Reading a Minibinder Interface on an NTF2-Related Export Protein

A tryptophan on one of the target's strands is the most distinctive feature of this site, which it shares with several phenylalanines, a helix end and the chain's tail. The target is an NTF2-related export protein from Heteroscleromorpha, or possibly one domain of it, and the binder has 94 residues.

Target sequence: MASSAEAFSVKILEACEAGETFVKEFYSTVDRRRNLLSGFYSDTSFMVWNGHTHTGSANISNFYQSLPTSEHEVTSFDCQPLNDGRDQTQVLVSCSGQVLFDTPTEGVAGMGGASNFGSNPTNFHQSFILVKHPEYWKIDSDCFRFQEL

Starting binder: GEPLVADVDLADEDLDIDLPASSSLSRRVRREVRDAARRVIRRYRRRHPDADVRRARVIVREMRTKGGRWLQVEVVFLSDSGSYPVTFPLGPFQ

Structure prediction before any mutation:
């Protein structure tokens, strides 16, 4: 049988692969295919967005769809397997980066310096607890925060 | 619509932010904007204690979304060496 150190190493590799795939797909979906976001959550999922709570895939999806259009750039992330004594494997994903929100002032983009006021990205952090389901990973909970708030 | 603009004197301990009255923004919404801008200012000063920033400018623009009314809030810290903007969405508002 594999040693405890070997079994833990396998879990770390699986978490890293799941987290990397998840990060790419999640932010791509938020930025380009936001109507598909409910598939990342379940009816019991819990989200905190800058201190405001949303529960359940429908409520969370409605909130994300209400957000202005966005472009996320993830600059770093870390993944950690979690073992809470349940059969179900969990992964903690911690992301940091910048997000740019579109604005109605795009029509003045030709004014050079003026675009700095309307085009500056916002620093963010978002953490996720992912839970493995038979076909894919879902977000059990997440927390998003603008770093300057 | 045109953005709303308020200049803020950071030496003012109350951080008075005088957003103009507007037919498009209720008193409640303006209060929420002021509260958010104050949080940004206070956090910036804690994180940058060596920055010699005496003024900030708060700029508020409406953002179009499918599911709600959002504002773009921009807090621009002004110093002799330049400016440092912090931009974030605030909403949704009904």
């Amino acid at each position: 049988m594999a040693s405890s150190a070997e079994a833990f190493s396998v879990k770390i590799l699986e978490a890293c692969e799941a987290g990397e795939t998840f990060v790419k797909e999640f932010y791509s979906t938020v930025d380009r295919r936001r109507n598909l976001l409910s598939g990342f959550y379940s009816d019991t999922s819990f989200m905190v967005w800058n201190g405001h709570t949303h529960t359940g895939s429908a409520n969370i999806s409605n909130f994300y769809q209400s957000l202005p259009t966005s472009e996320h750039e993830v600059t770093s992330f870390d993944c950690q397997p979690l073992n809470d004594g349940r059969d179900q494997t969990q992964v903690l994903v911690s992301c940091s980066g910048q997000v740019l929100f579109d604005t109605p002032t795009e029509g003045v983009a030709g004014m050079g310096g003026a675009s700095n006021f309307g085009s500056n990205p916002t620093n963010f952090h978002q953490s996720f607890i992912l839970v493995k389901h038979p076909e894919y990973w879902k977000i059990d909970s997440d927390c998003f925060r603008f770093q300057e708030l | 619509g045109e953005p709303l603009v308020a200049d803020v004197d950071l030496a003012d301990e109350d951080l008075d932010i005088d957003l103009p009255a507007s037919s498009s923004l209720s008193r409640r919404v303006r209060r929420e904007v002021r509260d958010a801008a104050r949080r940004v200012i206070r956090r910036y000063r804690r994180r940058h204690p060596d920055a010699d920033v005496r003024r900030a400018r708060v700029i508020v623009r409406e953002m179009r979304t499918k599911g709600g009314r959002w504002l773009q809030v921009e807090v621009v810290f002004l110093s002799d060496s330049g400016s440092y903007p912090v931009t974030f969405p605030l909403g949704p508002f009904q």

Every structure and effect described here comes from computer prediction, and none has been measured.

At the start, the binder's Trp70, on its third strand, rests against the target's Trp49, Phe63, Ser66, Leu67 and Pro68. Binder Met63 and Thr65 also meet Pro68. On the fourth strand, Thr87 makes a backbone hydrogen bond to target Thr122, and Pro89 lies against Phe101 and Phe146. Binder Val40, Arg43, Val86 and Phe88 meet the target's tail, Gln147 to Leu149. Each round adds binder mutations to the working design, meaning the best so far.

Round 1. Can Q72L, E74Y and F88L be regarded as beneficial for engaging the target?

Prediction: No, they are highly detrimental. The binder's strand residues Gln72 and Glu74 only graze the target loop from Phe117 to Asn120, while Phe88 lies against Leu149. The variant has no reliable placement, so the loss cannot be traced to one mutation. The starting binder remains the working design.

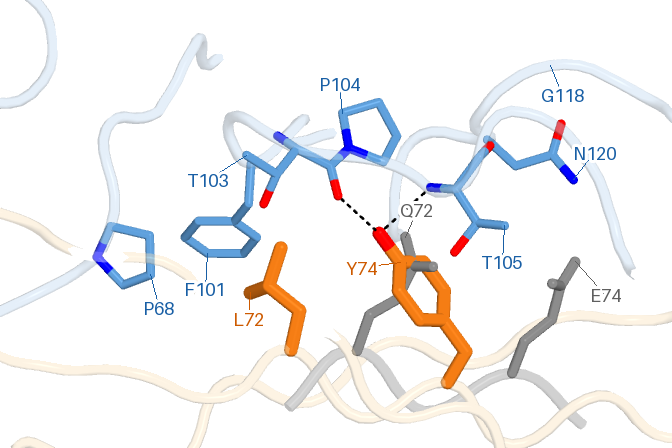
E74Y and Q72L near target Phe101, Gly118 and Asn120, with old side chains gray, new ones orange and target residues blue. Throughout, dashed lines are the polar contacts of just the one model drawn; the text goes by what most predictions agree on, which may be fewer bonds.

Round 2. Would E32I, W70Y and T87R be a step backward for this binder?

Prediction: Yes, binding worsens. Binder Glu32, on the helix, has no lasting contact, but Trp70 and Thr87 both sit in the interface. Tyrosine may cover less of the patch around target Trp49 than tryptophan does, though the variant's position is too uncertain to tell. All three are dropped.

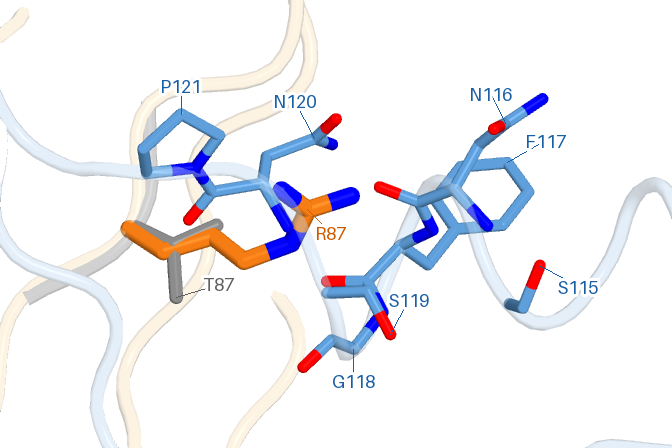
T87R, overlaid on the earlier pose, near target Phe117, Asn120 and Pro121.

Round 3. How does the V40I, T87V, F88L variant bind compared with the working design?

Prediction: It binds far more weakly, and is set aside. Binder Val40 and Phe88 both touch target Leu149, so two seemingly mild swaps reshape one hydrophobic contact. Valine could in principle keep Thr87's backbone bond, but no dependable arrangement emerges to confirm it.

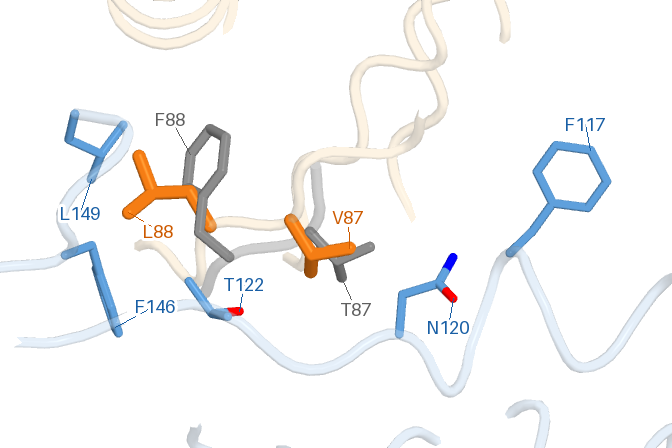
T87V and F88L, overlaid on the earlier pose, near target Thr122, Phe146 and Leu149.

Round 4. What effect do Q72G and F88Y have on binding?

Prediction: Unfavourable, as binding suffers. Glycine removes the binder side chain that brushes target Gly118 and tends to loosen a strand. Tyrosine adds a polar hydroxyl to the ring beside target Leu149. Either could matter, but the complex is unresolved, and neither is kept.

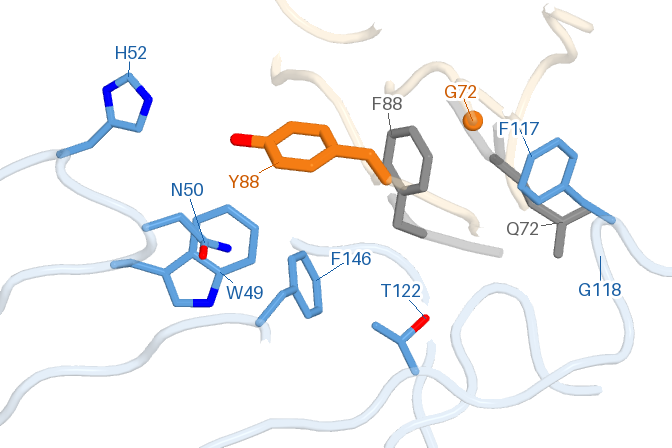
F88Y and Q72G with target Trp49, Phe117, Gly118 and Phe146.

Round 5. Do R43Y and E74L make this a weaker binder?

Prediction: Yes, much weaker. From the binder's helix, Arg43 hydrogen-bonds to the backbone of target Gln147 and lies along Glu148. Tyrosine gives up a positive charge near that acidic tail, and leucine at 74 cannot hydrogen-bond through its side chain. These are only possible causes, since the variant finds no clear seat. The working design stands.

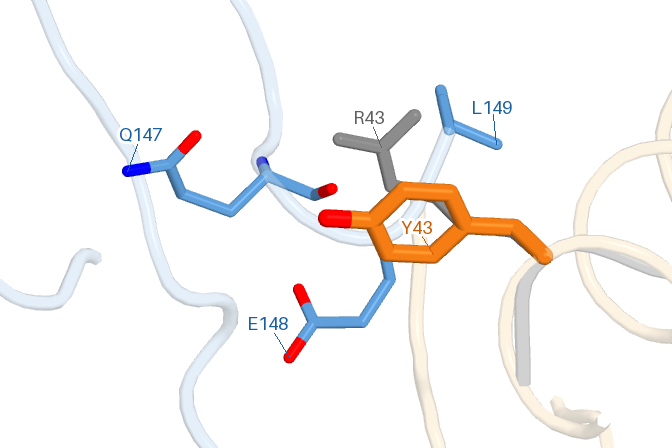
R43Y, overlaid on the earlier pose, beside target Gln147, Glu148 and Leu149.

Round 6. Before V40M, R61Q and G67L go on an order sheet, do they hurt binding?

Prediction: Yes, binding suffers. Binder Val40 touches target Leu149, Arg61 on the second strand has no settled partner, and the loop residue Gly67 skims target Gln65 and Ser66. Leucine might crowd that helix end or strain the loop, but the placement is too doubtful to say. None carries forward.

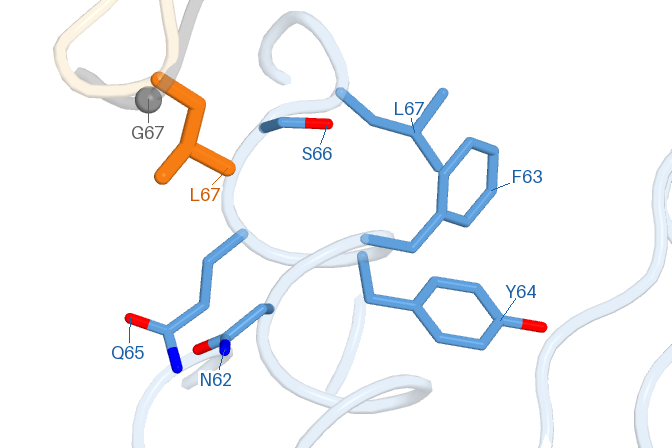
G67L, overlaid on the earlier pose, near target Gln65, Ser66 and Leu67.

Round 7. Can A51S, Y84E and P89I be regarded as beneficial for engaging the target?

Prediction: Yes, they are highly beneficial. Binder positions 51, in a loop, and 84, on the fourth strand, make no lasting contact before or after. Ile89 keeps proline's contacts with target Phe101 and Phe146 and also reaches Trp49 and Pro68, while binder Glu74 gains a hydrogen bond to Asn120.

Isoleucine suits a strand and plausibly fills this hydrophobic patch better, although its contribution is not isolated. All three mutations enter the working design.

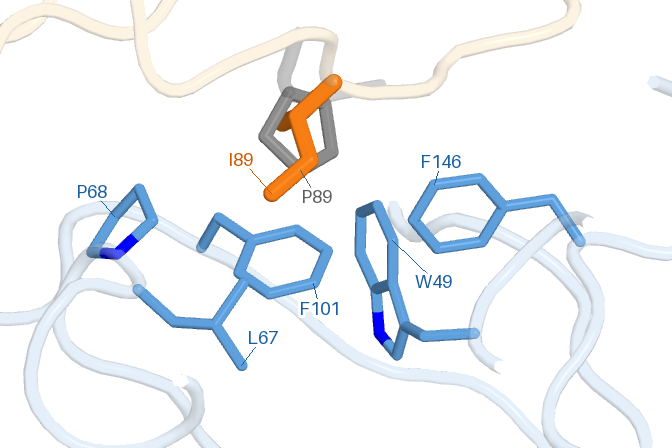
P89I among target Trp49, Pro68, Phe101 and Phe146.

Round 8. Would T65D and E74S be a step backward for this binder?

Prediction: Yes, a large one, so both are discarded. The binder's loop residue Thr65 hydrogen-bonds to the backbone of target Ser66 and leans on Pro68. Aspartate would put a charge beside that proline, and serine may be too short to replace Glu74's bond to target Asn120. No trustworthy model of the complex separates these possibilities.

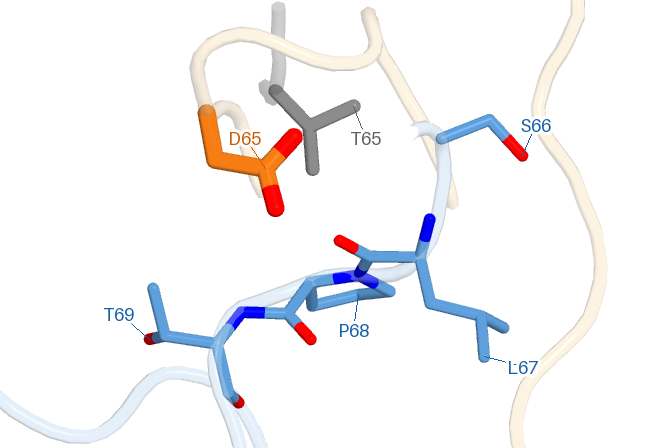
T65D, overlaid on the earlier pose, beside target Ser66, Leu67 and Pro68.

Round 9. How does the E74K, F88M variant bind compared with the working design?

Prediction: It binds far more weakly. Binder Lys74 still bonds to target Asn120, adds a bond to the Asn116 backbone and touches Phe117. Met88 meets Phe146 and Leu149, as Phe88 does in the working design, and binder Thr87 gains hydrogen bonds. Binder Val40 loses Leu149, but otherwise the contacts do little to explain the drop. Extra hydrogen bonds need not mean a better design, and this pair is rejected.

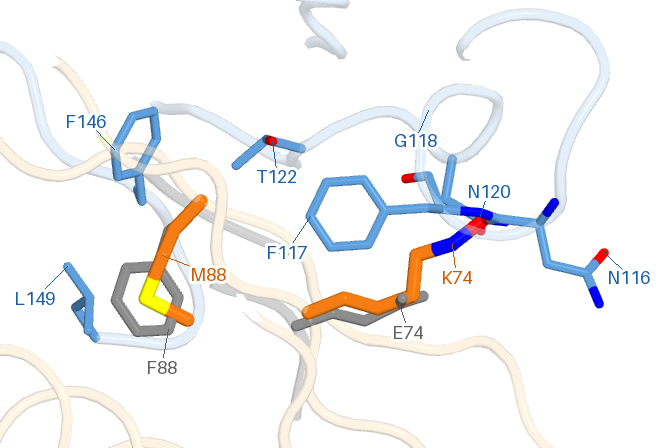
F88M and E74K with target Asn116, Phe117, Asn120, Phe146 and Leu149.

Round 10. What effect do T87A, F88Y and I89R have on binding?

Prediction: Strongly unfavourable. These neighbours on the binder's fourth strand contact target Asn120, Thr122, Leu149 and the aromatic patch. Arginine at 89 would bring a charge among Trp49, Phe101 and Phe146, which is likely costly, though two other mutations accompany it and no convincing pose results. The working design is unchanged.

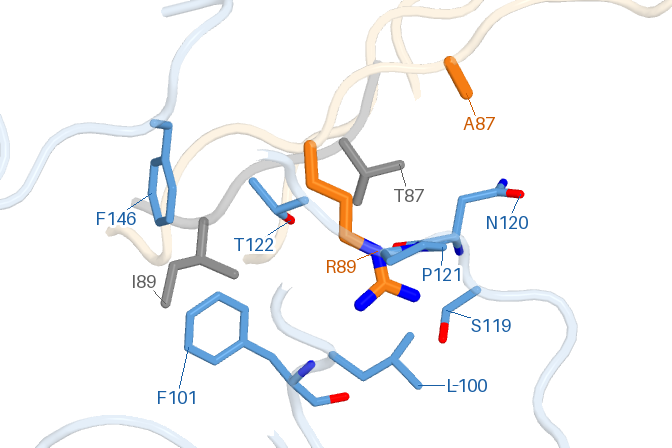
I89R and T87A, overlaid on the earlier pose, near target Phe101, Thr122 and Phe146.

Round 11. Do M63A and R69L make this a weaker binder?

Prediction: No, a much stronger one. On the binder's second strand, Met63 touches target Pro68 and Asp102, whereas Ala63 touches Asp102 and Phe117. Binder Ile89 now reaches Phe117 too. Position 69, on the third strand, has no steady partner as arginine or leucine.

The smaller side chain may leave room for Phe117 to settle against the binder's sheet, although an indirect effect of Leu69 is possible. Both mutations join the working design.

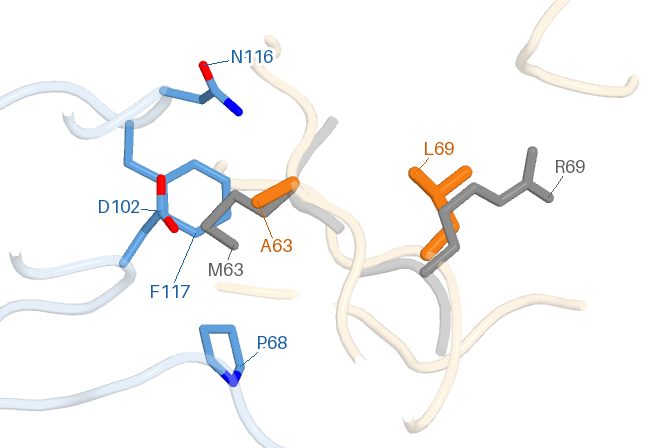
M63A and R69L with target Pro68, Asp102, Asn116 and Phe117.

Round 12. Before R61Y and E62M go on an order sheet, do they hurt binding?

Prediction: Yes, binding suffers badly. In the working design, binder Arg61 now lies against target Phe117 and Gly118, and its strand neighbour Glu62 brushes Asn116 and Phe117. Neither replacement holds a contact, and the binder adopts a different pose. The original pair may help position that loop, and it stays.

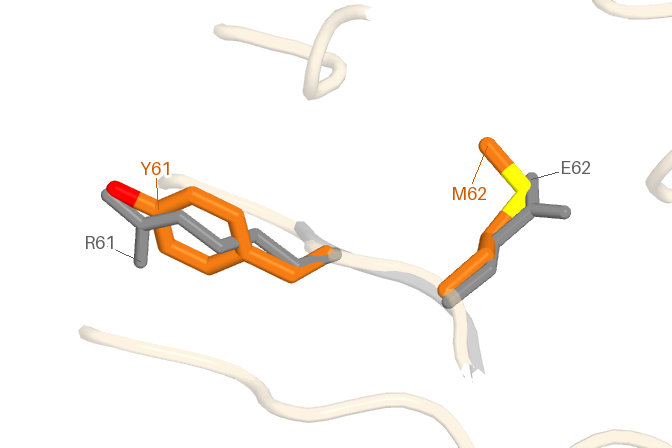
R61Y and E62M, with the old binder overlaid on the new pose and no target residue near enough to draw.

Round 13. Can R61H, A63E and F88Y be regarded as beneficial for engaging the target?

Prediction: No, they are highly detrimental and are dropped. Binder Arg61 and Ala63 both touch target Phe117, and glutamate at 63 would add bulk and negative charge beside target Asp102. Tyr88 also alters the ring facing Phe146 and Leu149. With no credible docking, repulsion remains a guess.

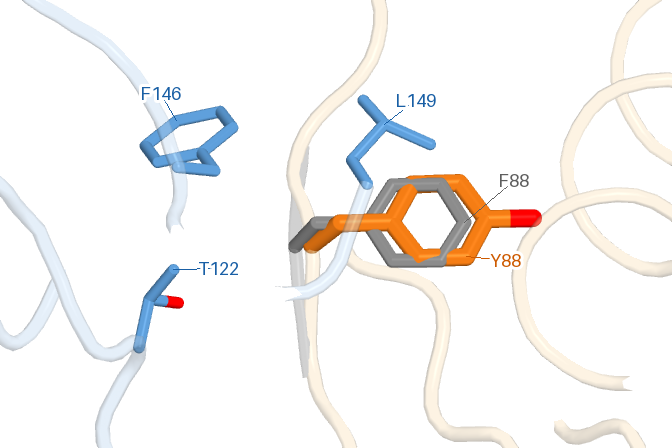
F88Y, overlaid on the earlier pose, near target Thr122, Phe146 and Leu149.

Round 14. Would V40H, E62T and A63M be a step backward for this binder?

Prediction: Yes, binding worsens greatly. Binder His40 trades target Leu149 for a hydrogen bond to Glu148, with which Arg43 forms a salt bridge, and Phe88 loses Leu149 too. Thr62 makes no steady contact. Met63 regains target Pro68 but gives up Phe117, and binder Gln72 loses its contact with Phe117 and its bond to the Gly118 backbone.

The new polar links apparently fail to repay the lost packing, so the working design stands.

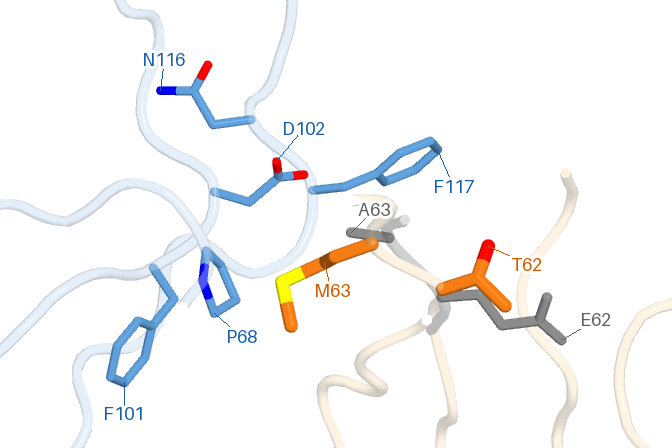
A63M and E62T near target Pro68, Asp102 and Phe117.

Round 15. How does the A63I, V86S, F88E variant bind compared with the working design?

Prediction: It binds far more weakly and is not kept. Isoleucine may crowd the space beside target Phe117. Serine shrinks the binder side chain resting on target Glu148, and glutamate puts a charge against Phe146 and Leu149. The variant cannot be placed with confidence, so these explanations stay tentative.

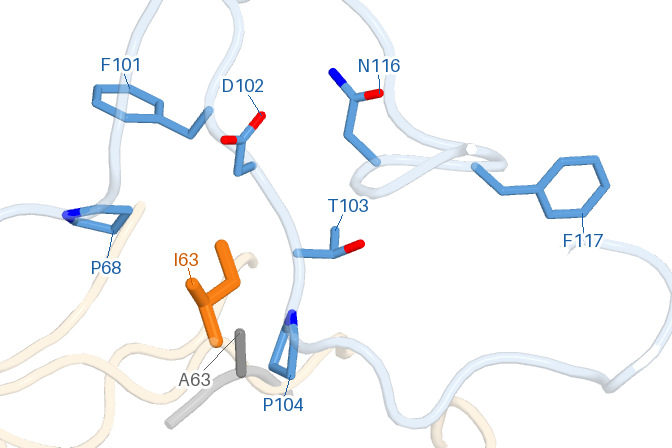
A63I near target Pro68, Asp102 and Phe117.

Round 16. What effect do R43E and V86T have on binding?

Prediction: Strongly unfavourable. Binder Arg43 and Val86 both rest on target Glu148. Afterwards Glu43 has no stable contact, Thr86 only grazes Glu148, and binder Val40 loses Leu149. Repulsion between the glutamates could loosen the tail, though the more polar threonine may contribute. Neither is retained.

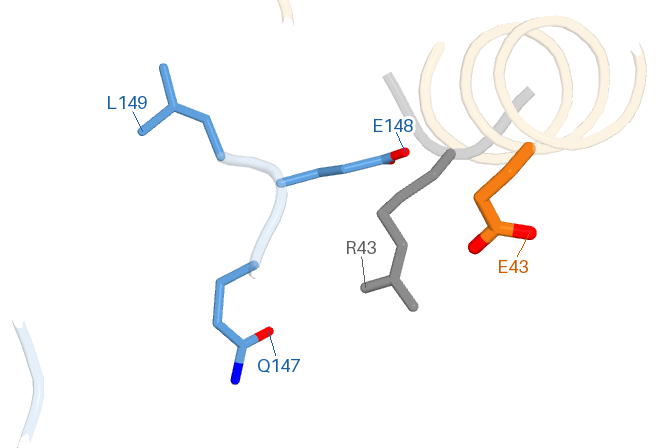
R43E beside target Gln147, Glu148 and Leu149.

Round 17. Do H48N, Q72I and T87R make this a weaker binder?

Prediction: Yes, much weaker. The binder's loop position 48 stays out of contact. Arg87 keeps the backbone bond to target Thr122 and adds one to the Asn120 backbone. Ile72, however, touches Asp102 in place of Phe117 and Gly118. The binder shifts, and its Arg61, Ala63 and Ile89 all lose Phe117, a plausible source of the decline. All three mutations are rejected.

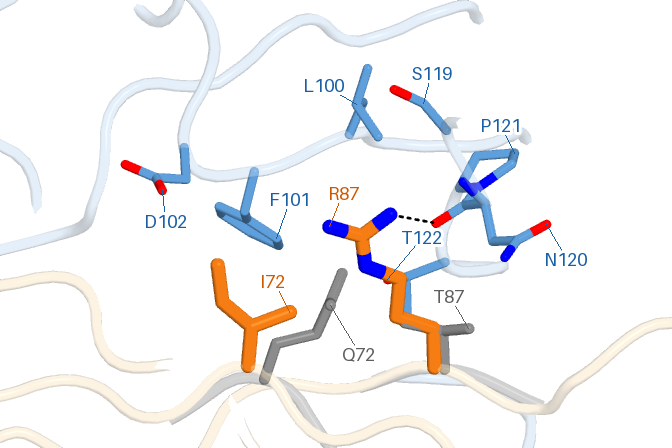
T87R and Q72I near target Asp102, Asn120 and Thr122.

Round 18. Before W70Y and Q72L go on an order sheet, do they hurt binding?

Prediction: Yes, binding suffers badly. Binder Trp70 spans target Trp49, Ser66, Leu67 and Pro68 and bonds to the Ser66 backbone, while Gln72 bonds to Gly118. Tyrosine offers a smaller ring and leucine no polar tip, so both contacts may weaken, though no firm pose shows it. Neither is adopted.

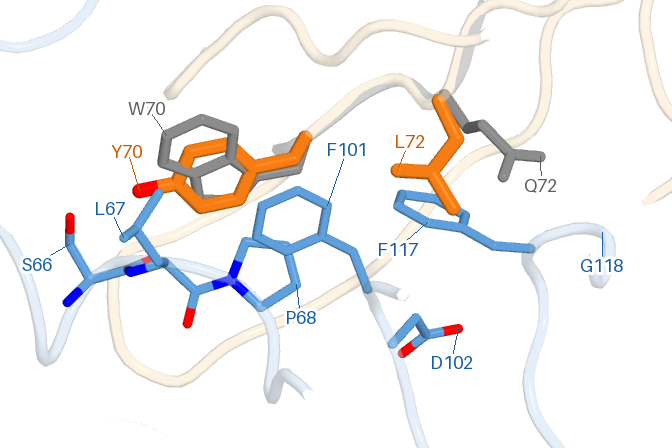
W70Y and Q72L, overlaid on the earlier pose, near target Ser66, Pro68, Phe117 and Gly118.

The best design overall comes from round 11 and carries A51S, M63A, R69L, Y84E and P89I. Its interface is modelled with confidence, and it is predicted to bind far better than the start.

Final binder: GEPLVADVDLADEDLDIDLPASSSLSRRVRREVRDAARRVIRRYRRRHPDSDVRRARVIVREARTKGGLWLQVEVVFLSDSGSEPVTFILGPFQ

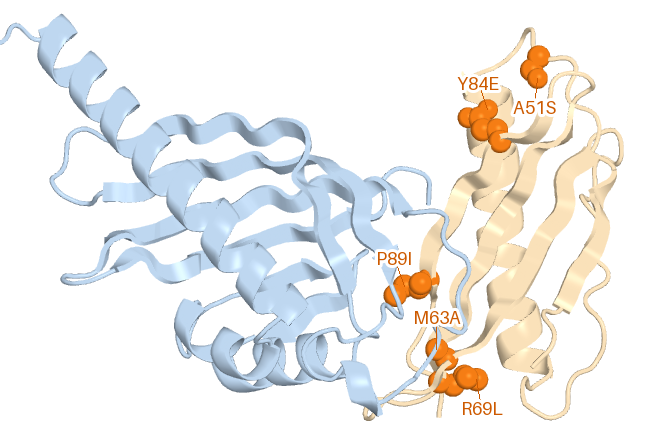
The final complex, target pale blue and binder pale orange, with side chains that differ from the start as orange spheres.

What does this target want from a binder? The predictions favor hydrophobic cover for target Trp49, Pro68, Phe101 and Phe146, supplied by a large ring at binder position 70 and a branched nonpolar residue at 89. They favor a small side chain at 63, with Arg61 and Gln72 also meeting target Phe117. At the target's tail, they favor binder Val40 and Phe88 against Leu149, and Arg43 and Val86 against Glu148. Binder Thr65, Gln72, Glu74 and Thr87 provide hydrogen bonds to target Ser66, Gly118, Asn120 and Thr122, respectively.

The predictions weigh against bulk at 63, charge at 88 or 89, an acid at 43, replacing Trp70 or Phe88, and trading contact with target Phe117 or Leu149 for extra polar bonds. Because every round combines mutations, each of these preferences is an inference.